# Tuning a minibinder against a Pseudomonadota head decoration protein

The surface this binder covers on the head decoration protein from Pseudomonadota is a patch of loops, strand segments and helix, where leucine, isoleucine, alanine and proline lie among charged residues. The binder, 86 residues long, meets it mainly with its first and third helices.

Target sequence: MPTVFTEGMHPGEFLVSEANGRLSRDVVTLAQTSITYQSGSVLAWATDISKWVHYAESGTHGTDTAGAINYARVDASGGDKQATVIARLAEVNGAQLSFLPGTTTNGKAAAAVDLIAAPHLIAVR

Starting binder: PSRREILDVLREVAEIIRENREFIAGSRSLKELADSLARDIDAFFERFGDGGEATAESNAALAKLQEMAKEFWIAFLADKARRASQ

Structure prediction before any mutation:
Amino acid sequence: MPTVFTEGMHPGEFLVSEANGRLSRDVVTLAQTSITYQSGSVLAWATDISKWVHYAESGTHGTDTAGAINYARVDASGGDKQATVIARLAEVNGAQLSFLPGTTTNGKAAAAVDLIAAPHLIAVR
Amino acid sequence: PSRREILDVLREVAEIIRENREFIAGSRSLKELADSLARDIDAFFERFGDGGEATAESNAALAKLQEMAKEFWIAFLADKARRASQ
């Protein structure tokens, strides 16, 4: 039986540096969804439901504007979940970020632009 | 992002600059950027108070600070990476 390594699934592996956990991290509500929030999933604030969801390149109600990155894998298929996110003052490895299926190269670049803007100041390298 | 979140992160950036003065002083360009940013953040809160009313003047000043904070953060991280490789 072959051995498979899933290095990108470790909590916070995408995180290169942060100012400190008190300043960089928040605990937020992730909205119920059938698409598991991975470690490194790019998140957006959904203004219509006042919860965090997967960043969606063509999203509505603010979900096309990235604003945080999920820290550890969360299965929210059964309902909303509280989770730790990287919200500001950090540096992350772009290759270890997770996006919804079908996200284009332009959509990933747009998320990086969103993430480096205040109030986030999350640099994607 | 809310106006409060932007104001909070600017206060945090000013504190990071104070806490890292020795490292920052090791690069003239980073020091110039950091000193200018810290001074302008302090001036903003002196002029507009804790959050100031959202006026055209305070919004324009805040937008400038947001761009400077982005430039500082990028430069700060780049210098950290450079020094770690030495």

Every structure and binding outcome here comes from prediction, and none has been measured. Each round makes substitutions in the working design, meaning the best binder so far.

## Round 1

The substitution p.Leu77Phe enlarges a helix 3 leucine that rests against target Glu91. With it, the binder is predicted to bind more loosely. The ring still meets Glu91, but packing shifts elsewhere, and binder Ile16 and Trp73 lose target Leu89 and Ala90, respectively. The extra bulk may nudge the interface out of place.

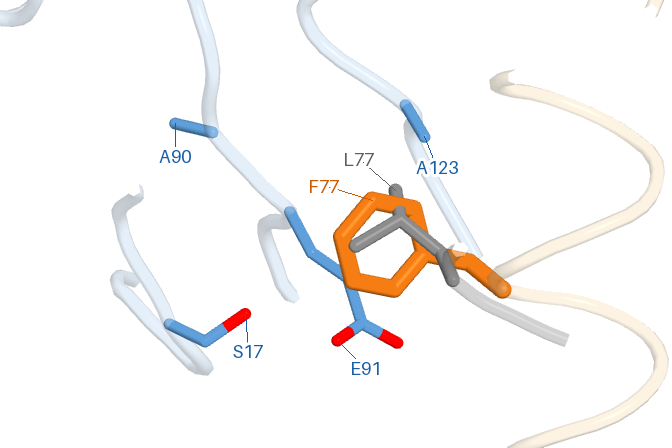
Binder p.Leu77Phe, old side chain gray and new orange, with target Ser17, Ala90, Glu91 and Ala123 in blue. Throughout, dashed lines are the polar contacts of just the one model drawn; the description keeps to bonds found in a majority of the models.

## Round 2

Here p.Val9Met, at a helix 1 valine touching target Leu89 and Pro119, joins p.Leu77Arg, beside target Glu91. Given both, the model expects greatly diminished binding. No reliable complex emerges, so contacts cannot apportion the damage.

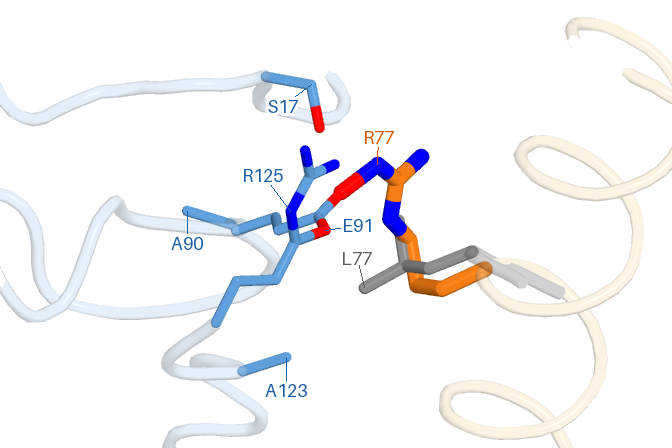
Binder p.Leu77Arg near target Ser17, Glu91 and Arg125.

## Round 3

The pair p.Ile6Trp and p.Ile16Val alters helix 1 isoleucines that contact target Pro119 and Leu89, respectively. In silico, affinity declines sharply. Trp6 reaches target Ala118 as well as Pro119, Val16 only grazes target Ala19, and binder Trp73 loses its hydrogen bond to target Ala90. Enlarging one site while shrinking the other may tilt the binder.

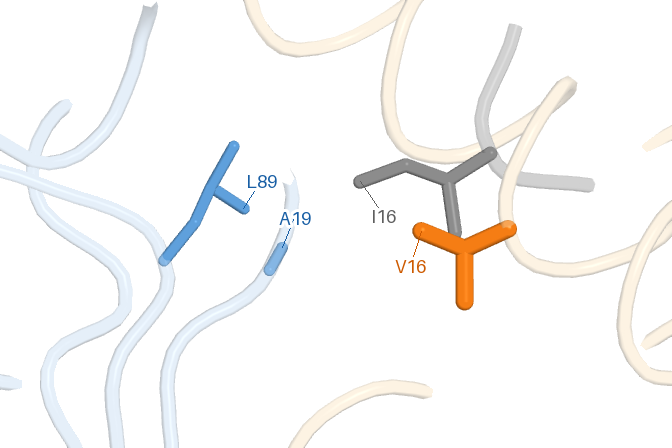
Binder p.Ile16Val with target Ala19 and Leu89.

## Round 4

Next, p.Trp73Tyr replaces a helix 3 tryptophan that lies against target Leu89, Ala90 and Leu121 and hydrogen-bonds to the backbone of the last two. Affinity is estimated to be lower than the working design's. Tyr73 bonds to the Leu89 and Ala90 backbone instead, while binder Val9 and Ile16 leave Leu89. A new salt bridge from binder Glu5 to target Arg88 apparently cannot make up for the larger ring's fit.

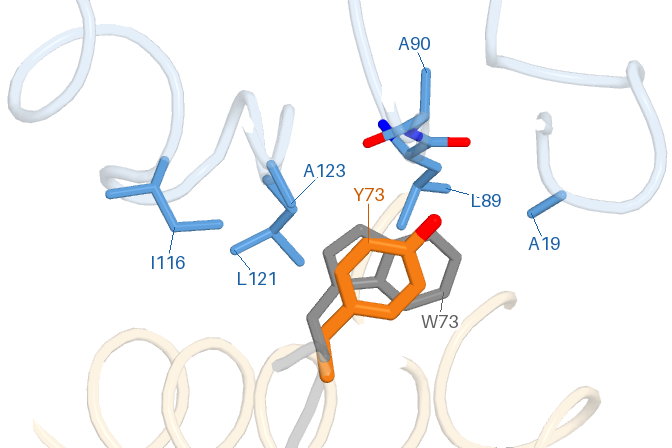
Binder p.Trp73Tyr among target Leu89, Ala90 and Leu121.

## Round 5

This round combines p.Val13Tyr, at a helix 1 valine just brushing target Leu89 and Leu121, with p.Ile74Val, at a helix 3 contact with target Ile116. The pair is predicted to leave the binder holding far less tightly. The variant cannot be placed with confidence, perhaps because tyrosine needs more room than position 13 offers.

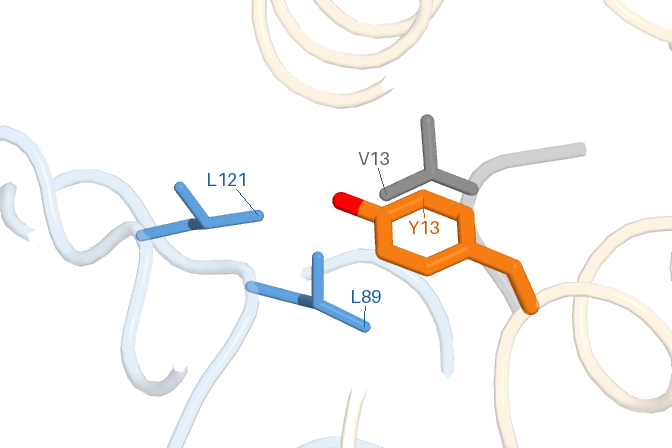
Binder p.Val13Tyr beside target Leu89 and Leu121.

## Round 6

The substitution p.Glu57Ala removes a helix 3 charge that has no consistent contact with the target. Once it is made, the modelled binder binds about as before. Alanine makes no steady contact either, which likely explains the indifference. The working design keeps Glu57.

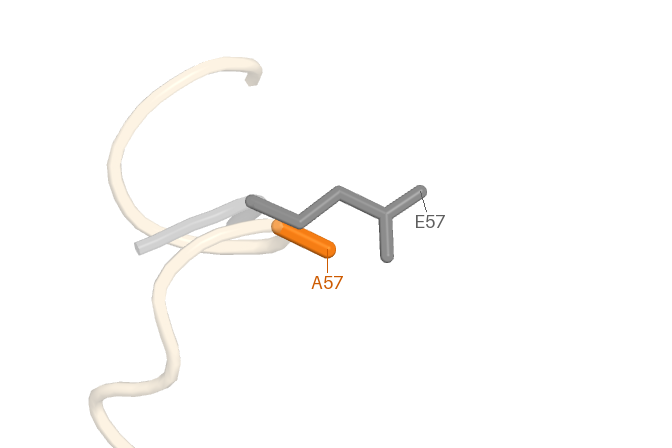
Binder p.Glu57Ala, with no target residue near enough to draw.

## Round 7

Now p.Pro1Leu changes the N-terminal proline lying on target Pro119, and p.Gln66His changes a helix 3 glutamine against target Ala118. Given this pair, expected binding is much diminished. With no trustworthy bound structure, neither substitution can be singled out.

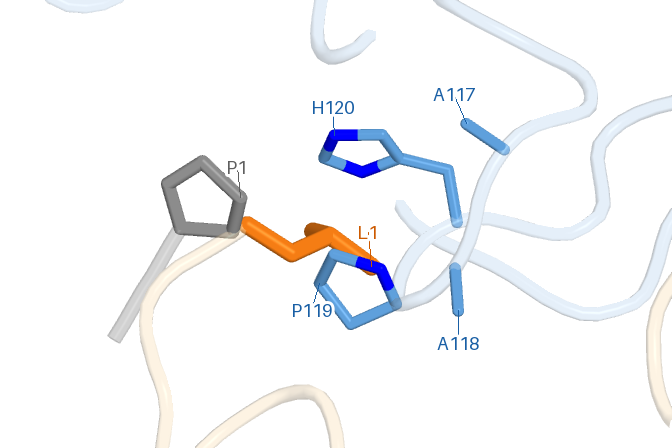
Binder p.Pro1Leu, overlaid on the earlier pose, near target Ala118, Pro119 and His120.

## Round 8

On its own, p.Ile74Val trims a methyl group from the side chain touching target Ile116. In silico, affinity falls relative to the working design. Valine still reaches Ile116, presumably less snugly. The drop is smaller than in round 5, suggesting that Tyr13 adds its own penalty there.

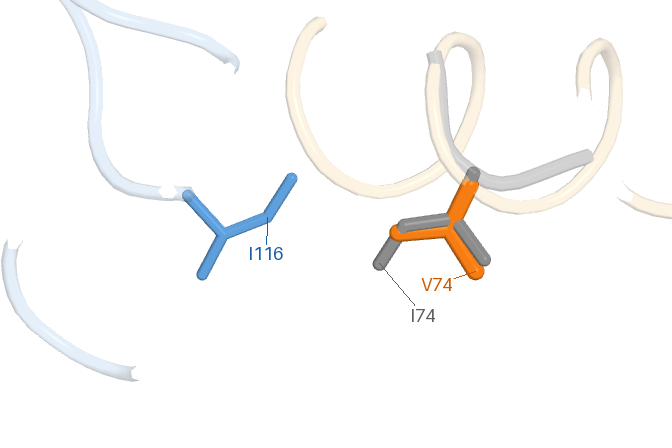
Binder p.Ile74Val next to target Ile116.

## Round 9

With p.Pro1Tyr, an aromatic residue replaces the proline against target Pro119. Affinity is estimated to be far below the working design's. Tyr1 touches both Pro119 and target His120, so the contacts do not explain the loss. Proline's compact, rigid ring may suit this terminus better.

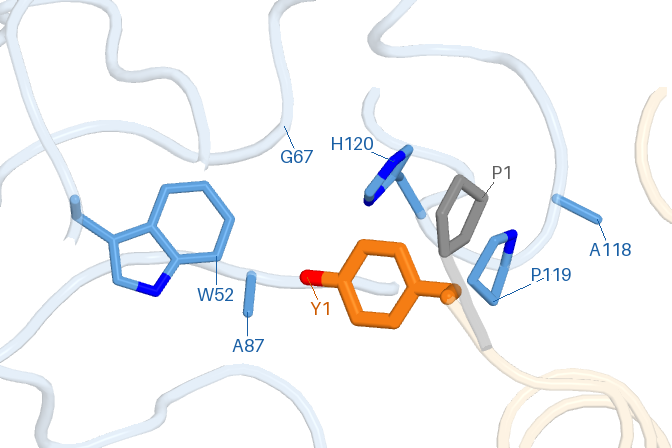
Binder p.Pro1Tyr with target Trp52, Pro119 and His120.

## Round 10

Taken alone, p.Leu77Arg puts a positive charge where leucine meets target Glu91. By prediction, it leaves the binder attached much less tightly. Arg77 hydrogen-bonds to target Ser17 and lies along Glu91 without forming a salt bridge. Together with round 1, this suggests a site suited to a medium aliphatic side chain, despite the neighboring acid.

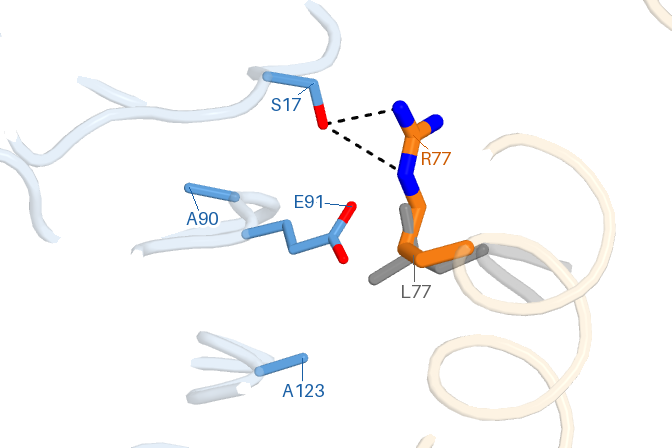
Binder p.Leu77Arg with target Ser17, Ala90, Glu91 and Ala123.

## Round 11

The substitution p.Gln66Asp shortens and charges the residue resting on target Ala118. With it in place, modelled binding is looser. Asp66 trades that packing for a hydrogen bond to the Ala118 backbone, and binder Ile6 now touches Ala118. The bond may not repay the cost of stripping water from a carboxylate.

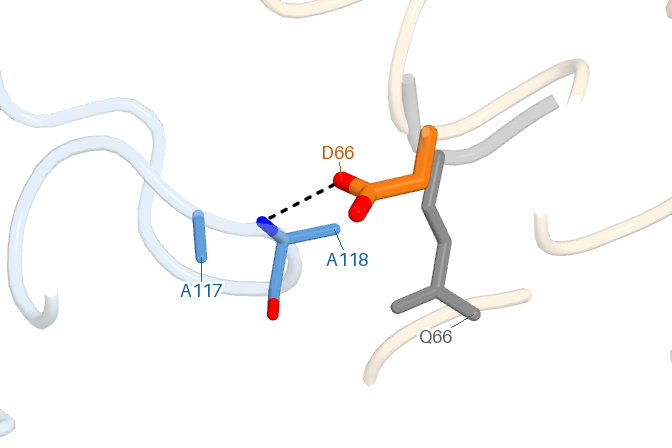
Binder p.Gln66Asp beside target Ala117 and Ala118.

## Round 12

Here p.Gln66Ile and p.Leu77Glu change the helix 3 contacts with target Ala118 and Glu91, respectively. Given the two, the model expects severely diminished binding. It finds no dependable arrangement. Repulsion between binder Glu77 and target Glu91 is plausible, although Ile66 could contribute too.

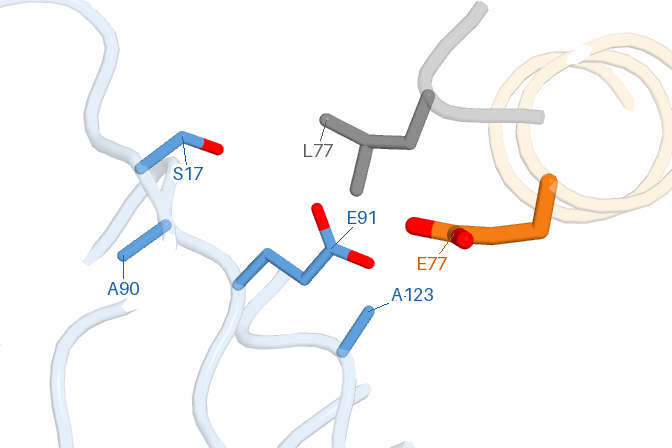
Binder p.Leu77Glu, overlaid on the earlier pose, near target Ser17 and Glu91.

## Round 13

The pair p.Ile6Phe and p.Val9Asn alters two helix 1 residues touching target Pro119, with Val9 also against target Leu89. In silico, affinity drops steeply. The bound geometry is uncertain, but a polar amide in a greasy patch, a bulky ring beside it, or both could be responsible.

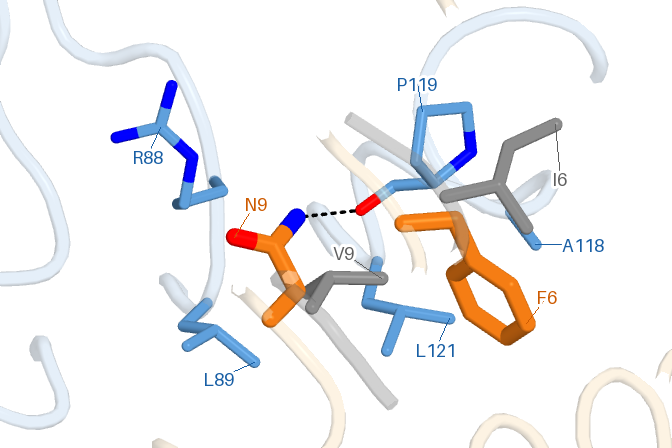
Binder p.Val9Asn and p.Ile6Phe with target Leu89, Pro119 and Leu121.

## Round 14

The substitution p.Ala78Asp adds an acid on helix 3, where alanine has no lasting target contact. Affinity is estimated to be much higher than the working design's. Asp78 forms a salt bridge with target Arg125, probably helping because it adds a charge pair without sacrificing existing packing. This variant becomes the working design.

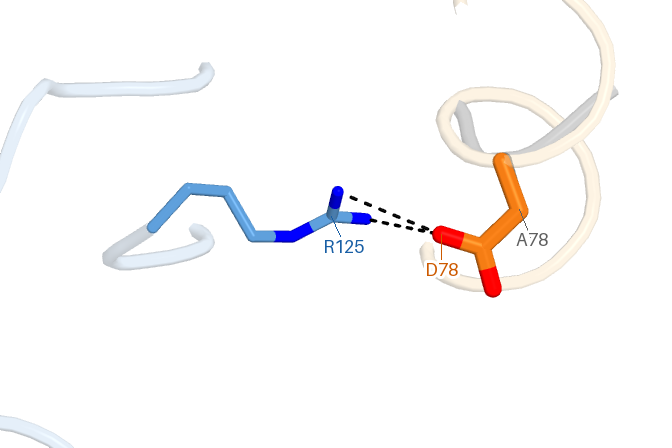
Binder p.Ala78Asp with target Arg125.

## Round 15

Next, p.Lys80Leu replaces a helix 3 lysine that only skims target Ser17. It is predicted to leave the binder holding less tightly. Leu80 scarcely reaches target Glu18. Binder Ile6 gains target Ala118, but binder Glu12 loses target Leu89, and the working design's salt bridge from Glu15 to target Arg22 disappears. The cost may therefore be indirect.

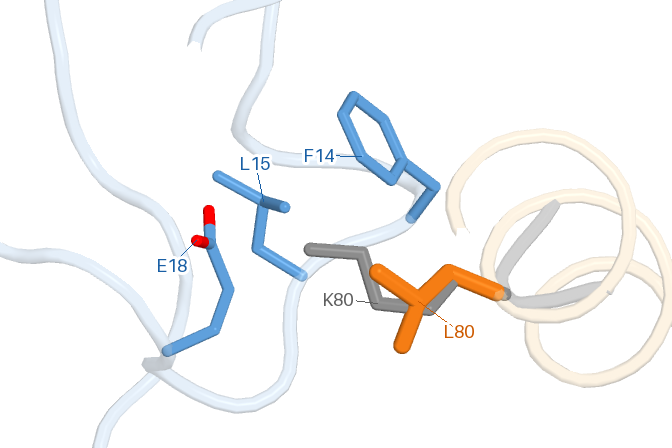
Binder p.Lys80Leu, with the old binder overlaid on the new pose, near target Phe14, Leu15 and Glu18.

## Round 16

Here p.Glu12Gln neutralizes a helix 1 residue lying on target Leu23 and Leu89, while p.Leu77Ala shrinks the contact with target Glu91. Once both are made, computed binding is looser. Both positions keep their partners, yet the salt bridges to target Arg22 and Arg125 are lost. The binder seems to settle differently, and either substitution could be the cause.

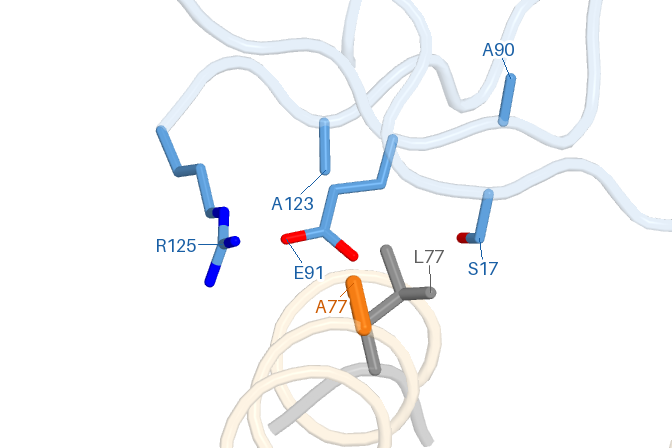
Binder p.Leu77Ala near target Glu91, Ala123 and Arg125.

## Round 17

The pair p.Glu12Asp and p.Ile74Ala shortens one side chain touching target Leu23 and Leu89 and another touching target Ile116. Given these, the model expects greatly diminished binding. Asp12 retains only Leu23, and Ala74 has no stable partner. Lost reach is the likely reason, consistent with round 8, though each one's share is unknown.

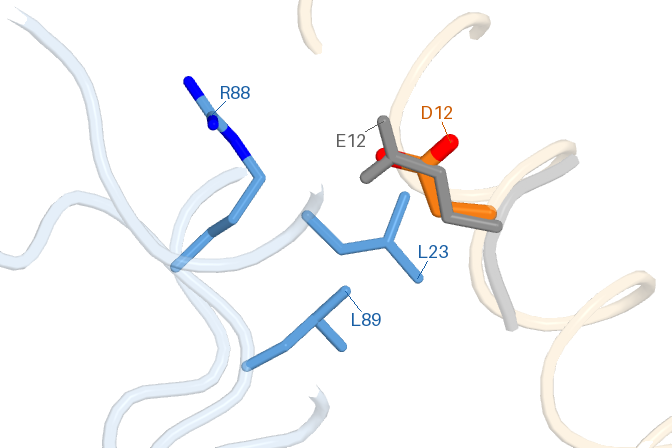
Binder p.Glu12Asp with target Leu23, Arg88 and Leu89.

## Round 18

Now p.Val9Lys puts a charge at the contact with target Leu89 and Pro119, and p.Asp78His replaces the partner of target Arg125. In silico, affinity falls far below the working design's. No convincing complex is found. Burying lysine and removing the acid are both plausible costs.

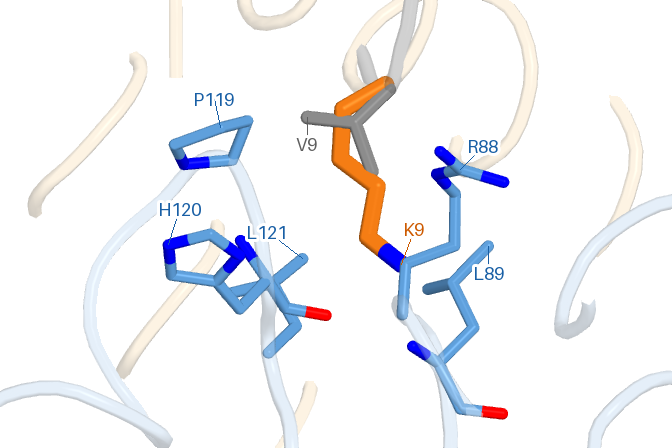
Binder p.Val9Lys, overlaid on the earlier pose, among target Arg88, Leu89 and Pro119.

## Round 19

On helix 3, p.Lys70Val replaces a lysine lying against target Ile116, and p.Asp79Glu lengthens an acid with no steady target contact. Affinity is estimated to be higher than the working design's. Val70 sits against target Leu121, Glu79 stays unengaged, and binder Glu12 loses target Leu89. Valine may suit this nonpolar patch better than lysine, but neither substitution is tested alone. Both are carried forward.

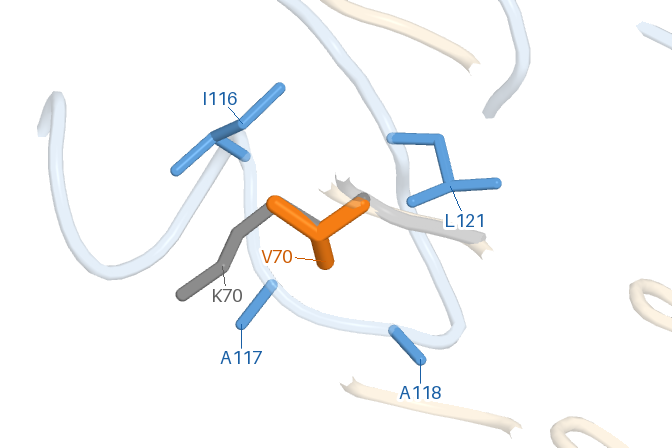
Binder p.Lys70Val near target Ile116 and Leu121.

## The resulting design

The best design overall carries p.Lys70Val, p.Ala78Asp and p.Asp79Glu. It is predicted to bind far better than the starting binder, through a confidently modelled interface.

Final binder: PSRREILDVLREVAEIIRENREFIAGSRSLKELADSLARDIDAFFERFGDGGEATAESNAALAKLQEMAVEFWIAFLDEKARRASQ

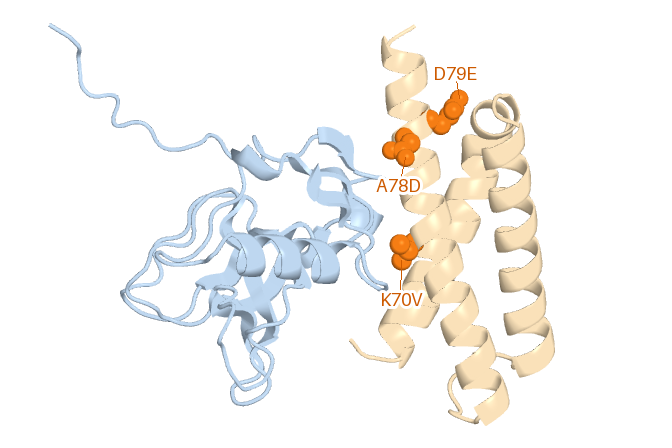
The whole final complex, target pale blue and binder pale orange, with side chains that differ from the start as orange spheres.

## What this target wants

The predictions favor a closely fitted nonpolar core. Binder Pro1, Ile6 and Val9 gather around target Pro119, while Val9 and Ile16 cover target Leu89. On helix 3, tryptophan at 73 combines packing with hydrogen bonds to the backbone of target Ala90 and Leu121. Around it, the preferred residues are glutamine at 66, isoleucine at 74 and leucine at 77, with Val70 favored at least in company with Glu79.

Beside that core, the predictions favor acids facing the target's arginines. Binder Asp78, paired with target Arg125, gives the clearest gain, and binder Glu15 pairs with target Arg22.

They disfavor shortening position 74, or placing phenylalanine or arginine at 77, tyrosine at 1 or 73, aspartate at 66, or leucine at 80. Polar residues at 9 and aromatics at 6 or 13 also look risky, although that evidence comes from paired substitutions. An added hydrogen bond, as at 66 and 77, is not expected to compensate for replacing a side chain that already fits.